The target was a DUF6795 domain-containing protein from Marinobacter: MFGFLKKYDVHLFPPVEGRLLQNGKPLEGVEVIREAAYDEVETETVITDADGRFSFSEWTTRSSTPGKPLIEARLRQVVAAKYQDEFYILWQYTTDQVVPEPVITALLGALDCDIANEETDHYFPIPDNPGFEHIIGSICRWEIKP

The starting design was a 69-residue minibinder: MKRVIFESELVRVWIERTPTRGLRLYLQAKDRPELVQGVESFAPREEEEAERRALEVAEEFTALVRALR

Co-folded model of the target and the binder:
């Protein structure tokens, strides 16, 4: 079957930038795990710096999965901190998009996370799909004010 | 560690924990055992949904494998 294995660029993550705190104080030396589950489950781990900051570069892969007619492909994105044998969810999101919307890129570029916070669902509008929202599971908080 | 949800002479379907404690479904046709495919992922607490989904996937995949014989 010629051409049925067309490859697509799948953006698993835009750049990730964040800071990890405990009761307002930076947590240094903590493992932060970025995980994408798409064709495979793949991870990258970094360590927070003296200011509690961490980052990951954008991550794109080549895949024929988006063109397959009988398979519903979904990308699951997770960013988690592993601290004292506990996992803290900084980002948990599932999407069928191969390119992140600008709001997703903006949120992932500004993770402000205190492990004292409860994990909650955060809802953000999808401009091109009224009546539906992005649902982000996270201990992080975002303040979007001019 | 793999936890098998469905197995027949044609297919095997199982779940595994991911490094961040989520769950992922895998499937394999037994006539091509080297080809393992991950298909869906779930949050850590969605184990019952993952098991229900695994049975649905097993039925669908079995039908596909039979059609290719």
């Amino acid at each position: 079957m010629f051409g049925f294995l067309k490859k697509y660029d799948v953006h698993l993550f835009p750049p990730v930038e964040g800071r990890l705190l405990q009761n307002g104080k930076p947590l240094e030396g903590v493992e932060v795990i970025r995980e994408a589950a798409y064709d495979e489950v793949e991870t990258e781990t970094v360590i927070t710096d003296a200011d509690g900051r961490f980052s990951f570069s954008e991550w794109t892969t080549r895949s024929s999965t988006p063109g397959k007619p009988l398979i519903e492909a979904r990308l699951r994105q997770v960013v988690a901190a592993k601290y004292q044998d506990e996992f803290y969810i900084l980002w948990q999101y599932t999407t069928d998009q191969v390119v992140p919307e600008p709001v997703i890129t903006a949120l992932l570029g500004a993770l402000d996370c205190d492990i004292a916070n409860e994990e909650t669902d955060h809802y953000f509008p999808i401009p091109d799909n009224p009546g539906f929202e992005h649902i982000i599971g996270s201990i992080c908080r975002w303040e979007i004010k001019p | 560690m793999k936890r098998v949800i469905f197995e027949s002479e044609l297919v095997r379907v199982w779940i595994e924990r991911t490094p961040t404690r989520g769950l992922r479904l895998y499937l394999q046709a037994k006539d091509r055992p080297e080809l393992v495919q991950g298909v869906e992922s779930f949050a850590p607490r969605e184990e019952e949904e993952a098991e229900r989904r695994a049975l649905e996937v097993a039925e669908e995949f079995t039908a596909l494998v039979r059609a290719l014989r």

The site lay across the target's β-strands. Binder T18 and T20 hydrogen-bonded to target E35, with T20 also resting against target I33 and V78. Binder P19, R21 and S41 met target T43, F87 and R76, respectively. Binder R24 lay over target A37 and V41 and hydrogen-bonded to the backbone of target Y38. All structures and binding effects described here, however plausible, were computed rather than measured.

## Candidate 1: G22H

Taken alone, G22H was predicted to bind the target more tightly than the starting design. The glycine, in the binder's third strand, had made no lasting contact. Histidine reached target V78 and hydrogen-bonded to target Q92, probably filling vacant space while supplying a polar partner. This became the working design.

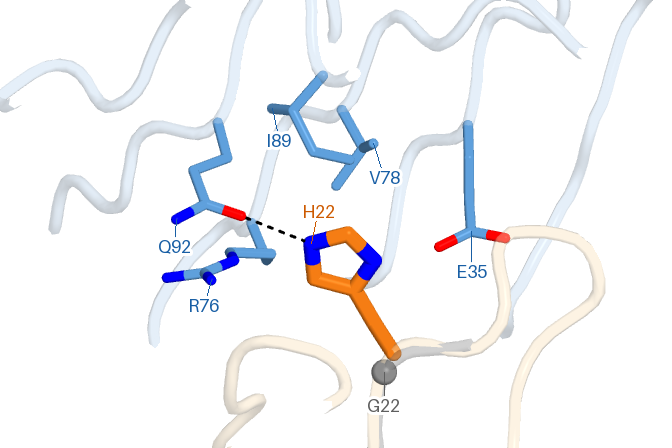
G22H, with the old side chain gray, the new one orange, and target E35, R76, V78, I89 and Q92 blue. Here and below, any dashes link polar atoms that lie close in one sampled model; a bond that most other predictions lack is treated as absent in the text.

## Candidate 2: T18V

The binder with T18V was expected to bind far less avidly than the working design. It could not be placed reliably on the target. Valine resembles threonine in shape but lacks its hydroxyl, suggesting that this second-strand position needed the hydrogen bond to target E35.

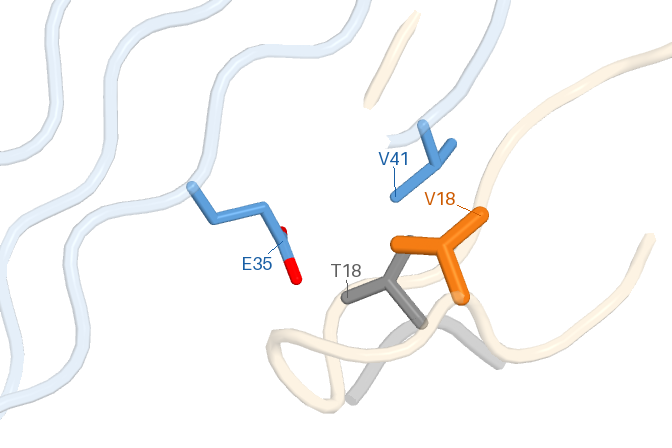
T18V laid onto the earlier design's pose, beside target E35 and V41.

## Candidate 3: R21M, L27H, A43I

With R21M, L27H and A43I, predicted binding was diminished. In the binder's third strand, methionine still lay against target F87, while H27 lost leucine's faint contact with target I71. Loop position 43 stayed at the fringe of the interface. These small differences did not identify a cause.

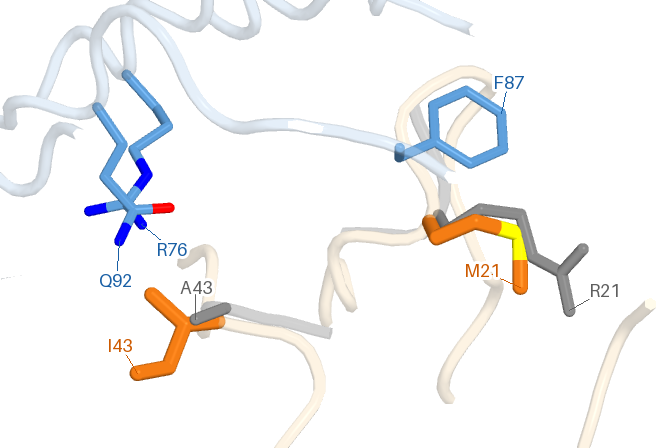
R21M and A43I with target R76, F87 and Q92.

## Candidate 4: F61I

Logged F61I. Predicted affinity for the target: roughly maintained. The phenylalanine, on the binder's helix, had only grazed target I71, so little seemed to be lost when isoleucine made no lasting contact. The working design kept F61.

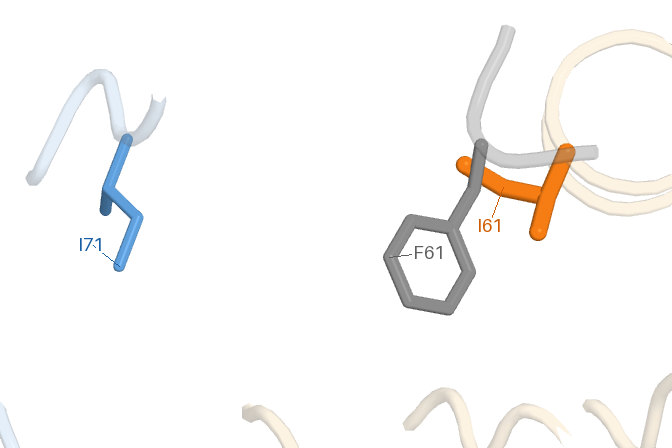
F61I near target I71.

## Candidate 5: V39N

As modelled, V39N left the binder about as sticky toward the target as before. This fourth-strand position brushed target E72, A73 and R74 as valine, and I71 and E72 as asparagine. Such light contact may explain its tolerance of a polar side chain. The substitution was not kept.

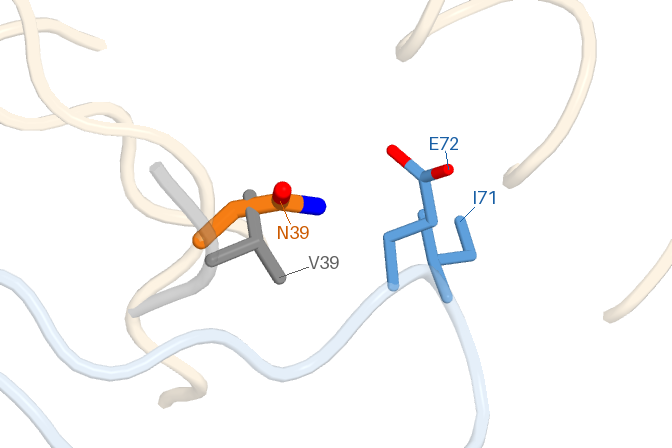
V39N beside target I71 and E72.

## Candidate 6: R24L

The R24L candidate showed much poorer predicted binding. No dependable bound arrangement emerged. The third-strand arginine had touched target A37 and hydrogen-bonded to the backbone of target Y38. Leucine's side chain cannot make that bond, which probably contributed to the loss.

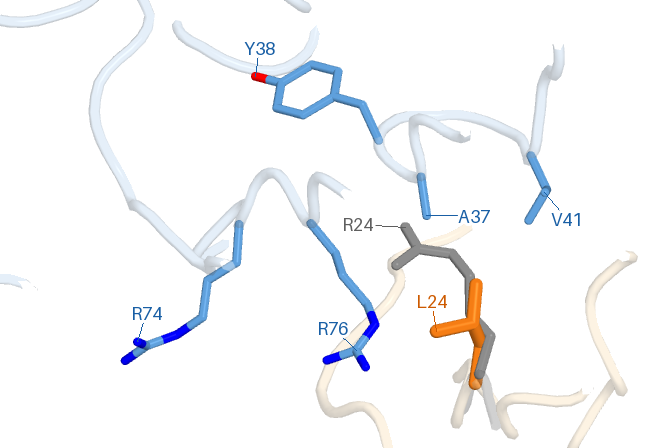
R24L with target A37, Y38, V41, R74 and R76.

## Candidate 7: P19W

On its own, P19W was predicted to bind far less tightly than the working design. The loop proline had rested on target T43, whereas the tryptophan candidate had no convincing placement. Added bulk or the loss of proline's rigidity may have disturbed the binder's flanking threonines.

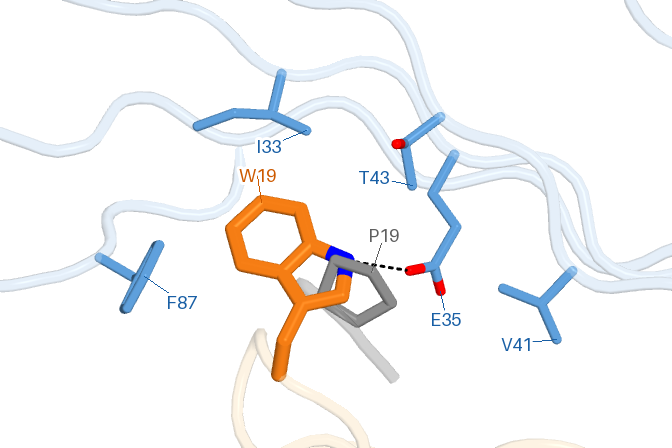
P19W with target I33, E35, V41, T43 and F87.

## Candidate 8: H22L

The binder with H22L was expected to bind much less avidly. Leucine still touched target V78 and also met target R76, but the hydrogen bond to target Q92 was gone. Filling the space was apparently insufficient, and a greasy side chain may have suited these polar neighbors poorly.

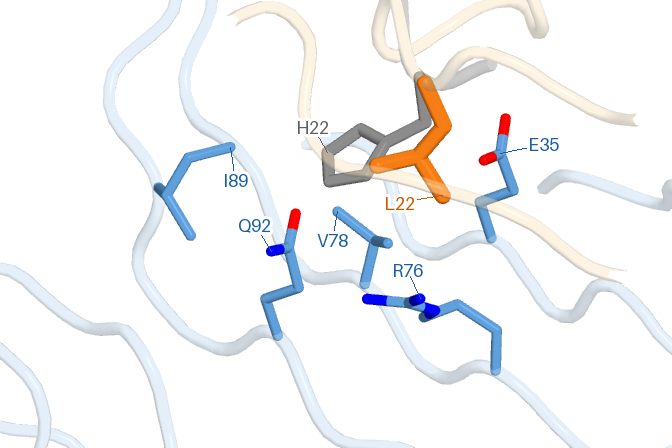
H22L among target E35, R76, V78, I89 and Q92.

## Candidate 9: T20H

In the presence of T20H, computed binding was sharply diminished, and the binder's placement became uncertain. The loop threonine had nestled among target I33, E35, V78 and A80, hydrogen-bonding to E35 through both backbone and side chain. A histidine ring was probably too large to reproduce that fit.

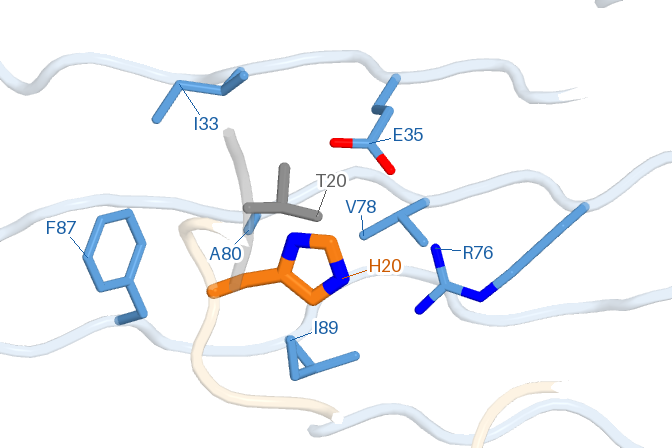
T20H with nearby target residues including I33, E35, V78 and A80.

## Candidate 10: Y26F, S41R, A43I

Logged Y26F, S41R and A43I. Predicted affinity: greatly worsened, with no reliable complex. Binder S41, in the fourth strand, had lain against target R76, so arginine could have brought crowding and charge repulsion. Binder Y26 and A43 had only skimmed the target, but the three effects could not be separated.

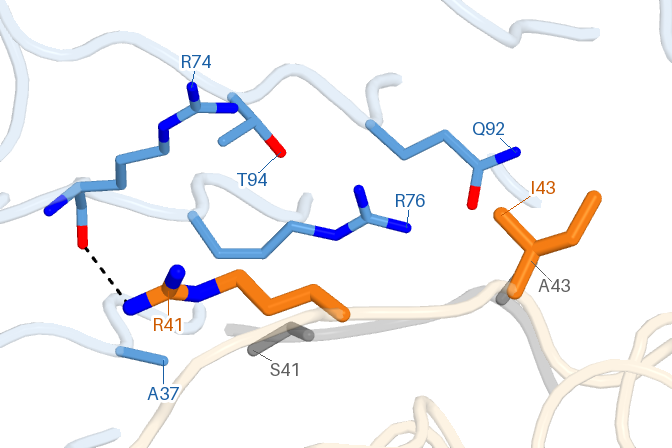
S41R and A43I with target A37, R74, R76, Q92 and T94.

## Candidate 11: R24E, E60K, F61E

Together, R24E, E60K and F61E rendered the modelled binder far less sticky. Binder E24 formed a salt bridge with target R76 in place of arginine's contacts with target A37 and Y38. The binder shifted, its H22 lost the bond to target Q92, and both helix positions lost their light touch on target I71. The charge reversal at 24 may have pulled the binder out of register, though it was not tested alone.

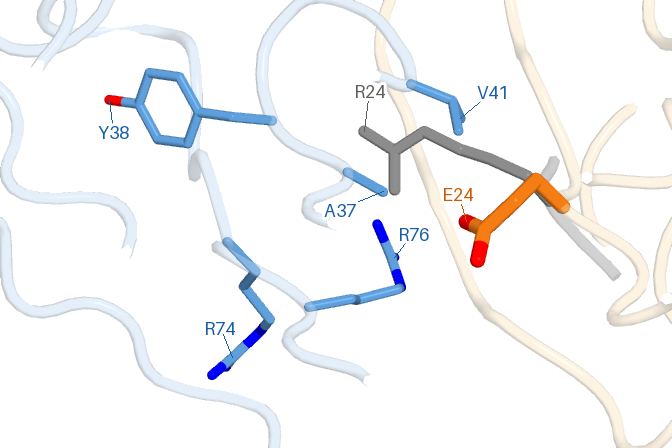
R24E with target A37, Y38, V41, R74 and R76.

## Candidate 12: K2E, E9D, H22G

The candidate with K2E, E9D and H22G showed poorer predicted binding. Binder loop positions 2 and 9 made no lasting contact before or after. Restoring glycine at 22 removed the contacts with target V78 and Q92, the likeliest cause given candidate 1.

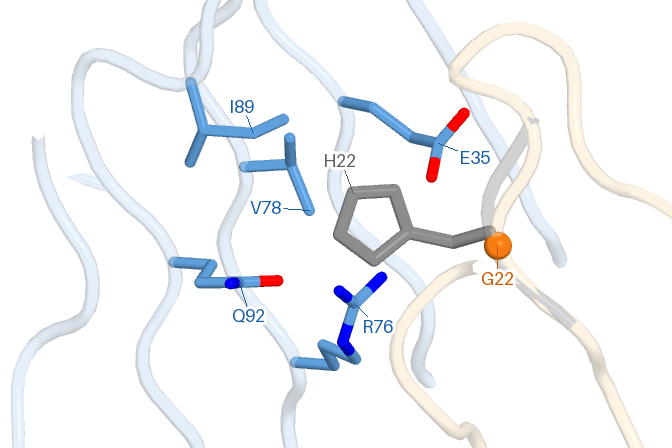
H22G among target E35, R76, V78, I89 and Q92.

## Candidate 13: R24K

Taken alone, R24K was predicted to bind less tightly than the working design. Lysine retained the positive charge, the contact with target A37 and the bond to the target Y38 backbone, and even added packing against target Y38 and V41. The contacts did not explain the decline.

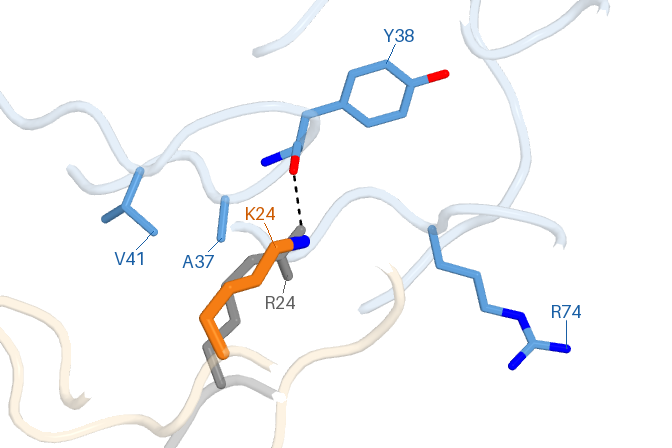
R24K with target A37, Y38, V41 and R74.

## Candidate 14: R24H, V36S, L64I

The binder with R24H, V36S and L64I was expected to bind more avidly. Binder H24 lay on target A37 and V41 and hydrogen-bonded to the target backbone at D39 instead of Y38. On the binder's helix, I64 touched target I71 as well as L70, while loop residue S36 only grazed target K68.

Binder L35 also gained contact with target F4 and L70, and binder Q37 with target L70. The shorter side chain at 24 may have allowed closer seating, but no substitution could be credited individually. All three joined G22H in the working design.

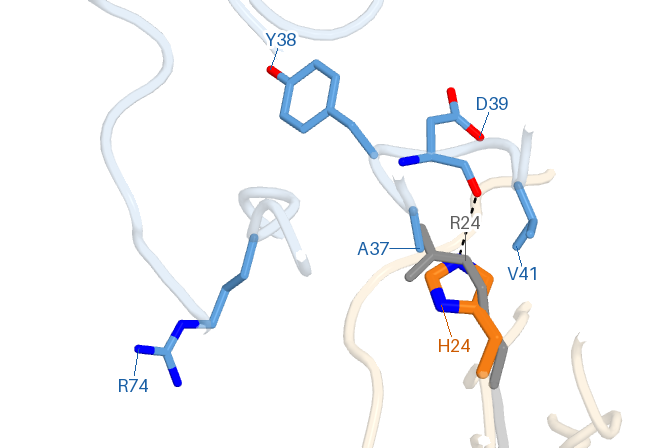
R24H with target A37, Y38, D39, V41 and R74.

## Candidate 15: H24L, Q37V, V57F

With H24L, Q37V and V57F, predicted binding was greatly diminished. Binder L24 lost the bond to the target D39 backbone, and fourth-strand V37 lost glutamine's bond to the target I71 backbone. On the binder's helix, F57 gave up valine's contact with target I71. Removing polar partners for the target backbone was a plausible cause, echoing candidate 6, but the substitutions were not separated.

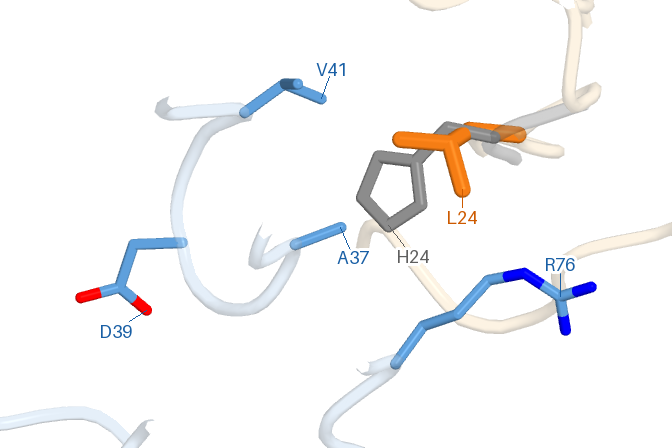
H24L with target A37, D39, V41 and R76.

## Candidate 16: L35N, F42E, I64L

Logged L35N, F42E and I64L. Predicted affinity: about maintained. Binder N35 largely lost leucine's contacts with target F4 and L70, fourth-strand position 42 remained peripheral, and L64 still met target L70 and I71. Bonds to target Q92 and R74 disappeared elsewhere, perhaps offset by new contacts from binder H22, L23 and E40 to target R76. The working design was left unchanged.

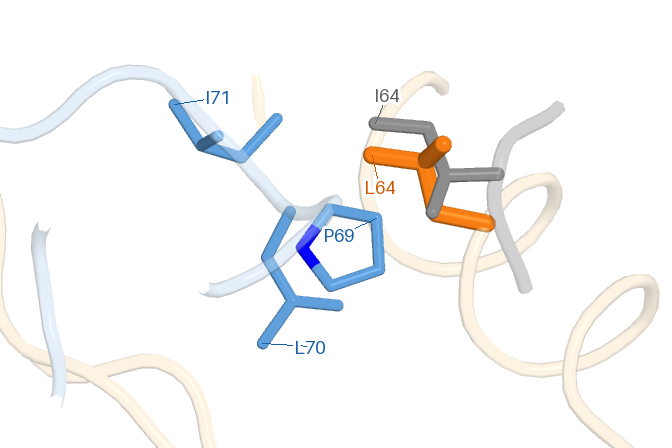
I64L beside target P69, L70 and I71.

## The final design

The best design overall was candidate 14: MKRVIFESELVRVWIERTPTRHLHLYLQAKDRPELSQGVESFAPREEEEAERRALEVAEEFTAIVRALR

It carried G22H, R24H, V36S and L64I and was predicted to bind far better than the starting design, with a confidently modelled interface.

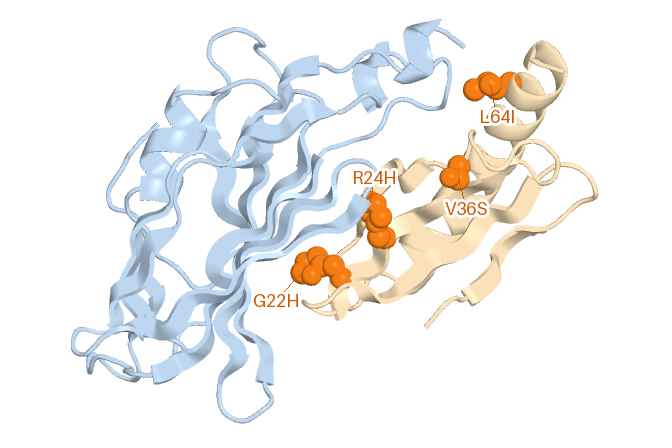
The final complex, with the target pale blue, the binder pale orange, and side chains that differ from the start as orange spheres.

## What the target favored

The predictions favored a compact binder turn of T18, P19 and T20, with both hydroxyls offered to target E35. They preferred histidine at binder position 22, beside target V78 and Q92. At 24, the best design also used histidine, combining packing with a hydrogen bond to the target backbone. Arginine was workable there, and lysine less so.

A second patch in the final model engaged the target's loop. Binder L27, L35, V57, F61 and I64 supplied nonpolar surface around target L70 and I71, binder Q37 and V39 hydrogen-bonded to the loop's backbone, and binder E40 paired with target R74. Parts of this patch seemed tolerant, since candidates altered at binder positions 35, 39, 61 and 64 held about level in the backgrounds tested.

The predictions argued against removing the hydroxyl at binder position 18, adding bulk at 19 or 20, and placing leucine at 22 or 24. Glutamate at 24, valine at 37 and arginine at 41 were also suspect, though seen only alongside other substitutions. At the center of the site, the favored side chains generally combined a close fit with a hydrogen bond.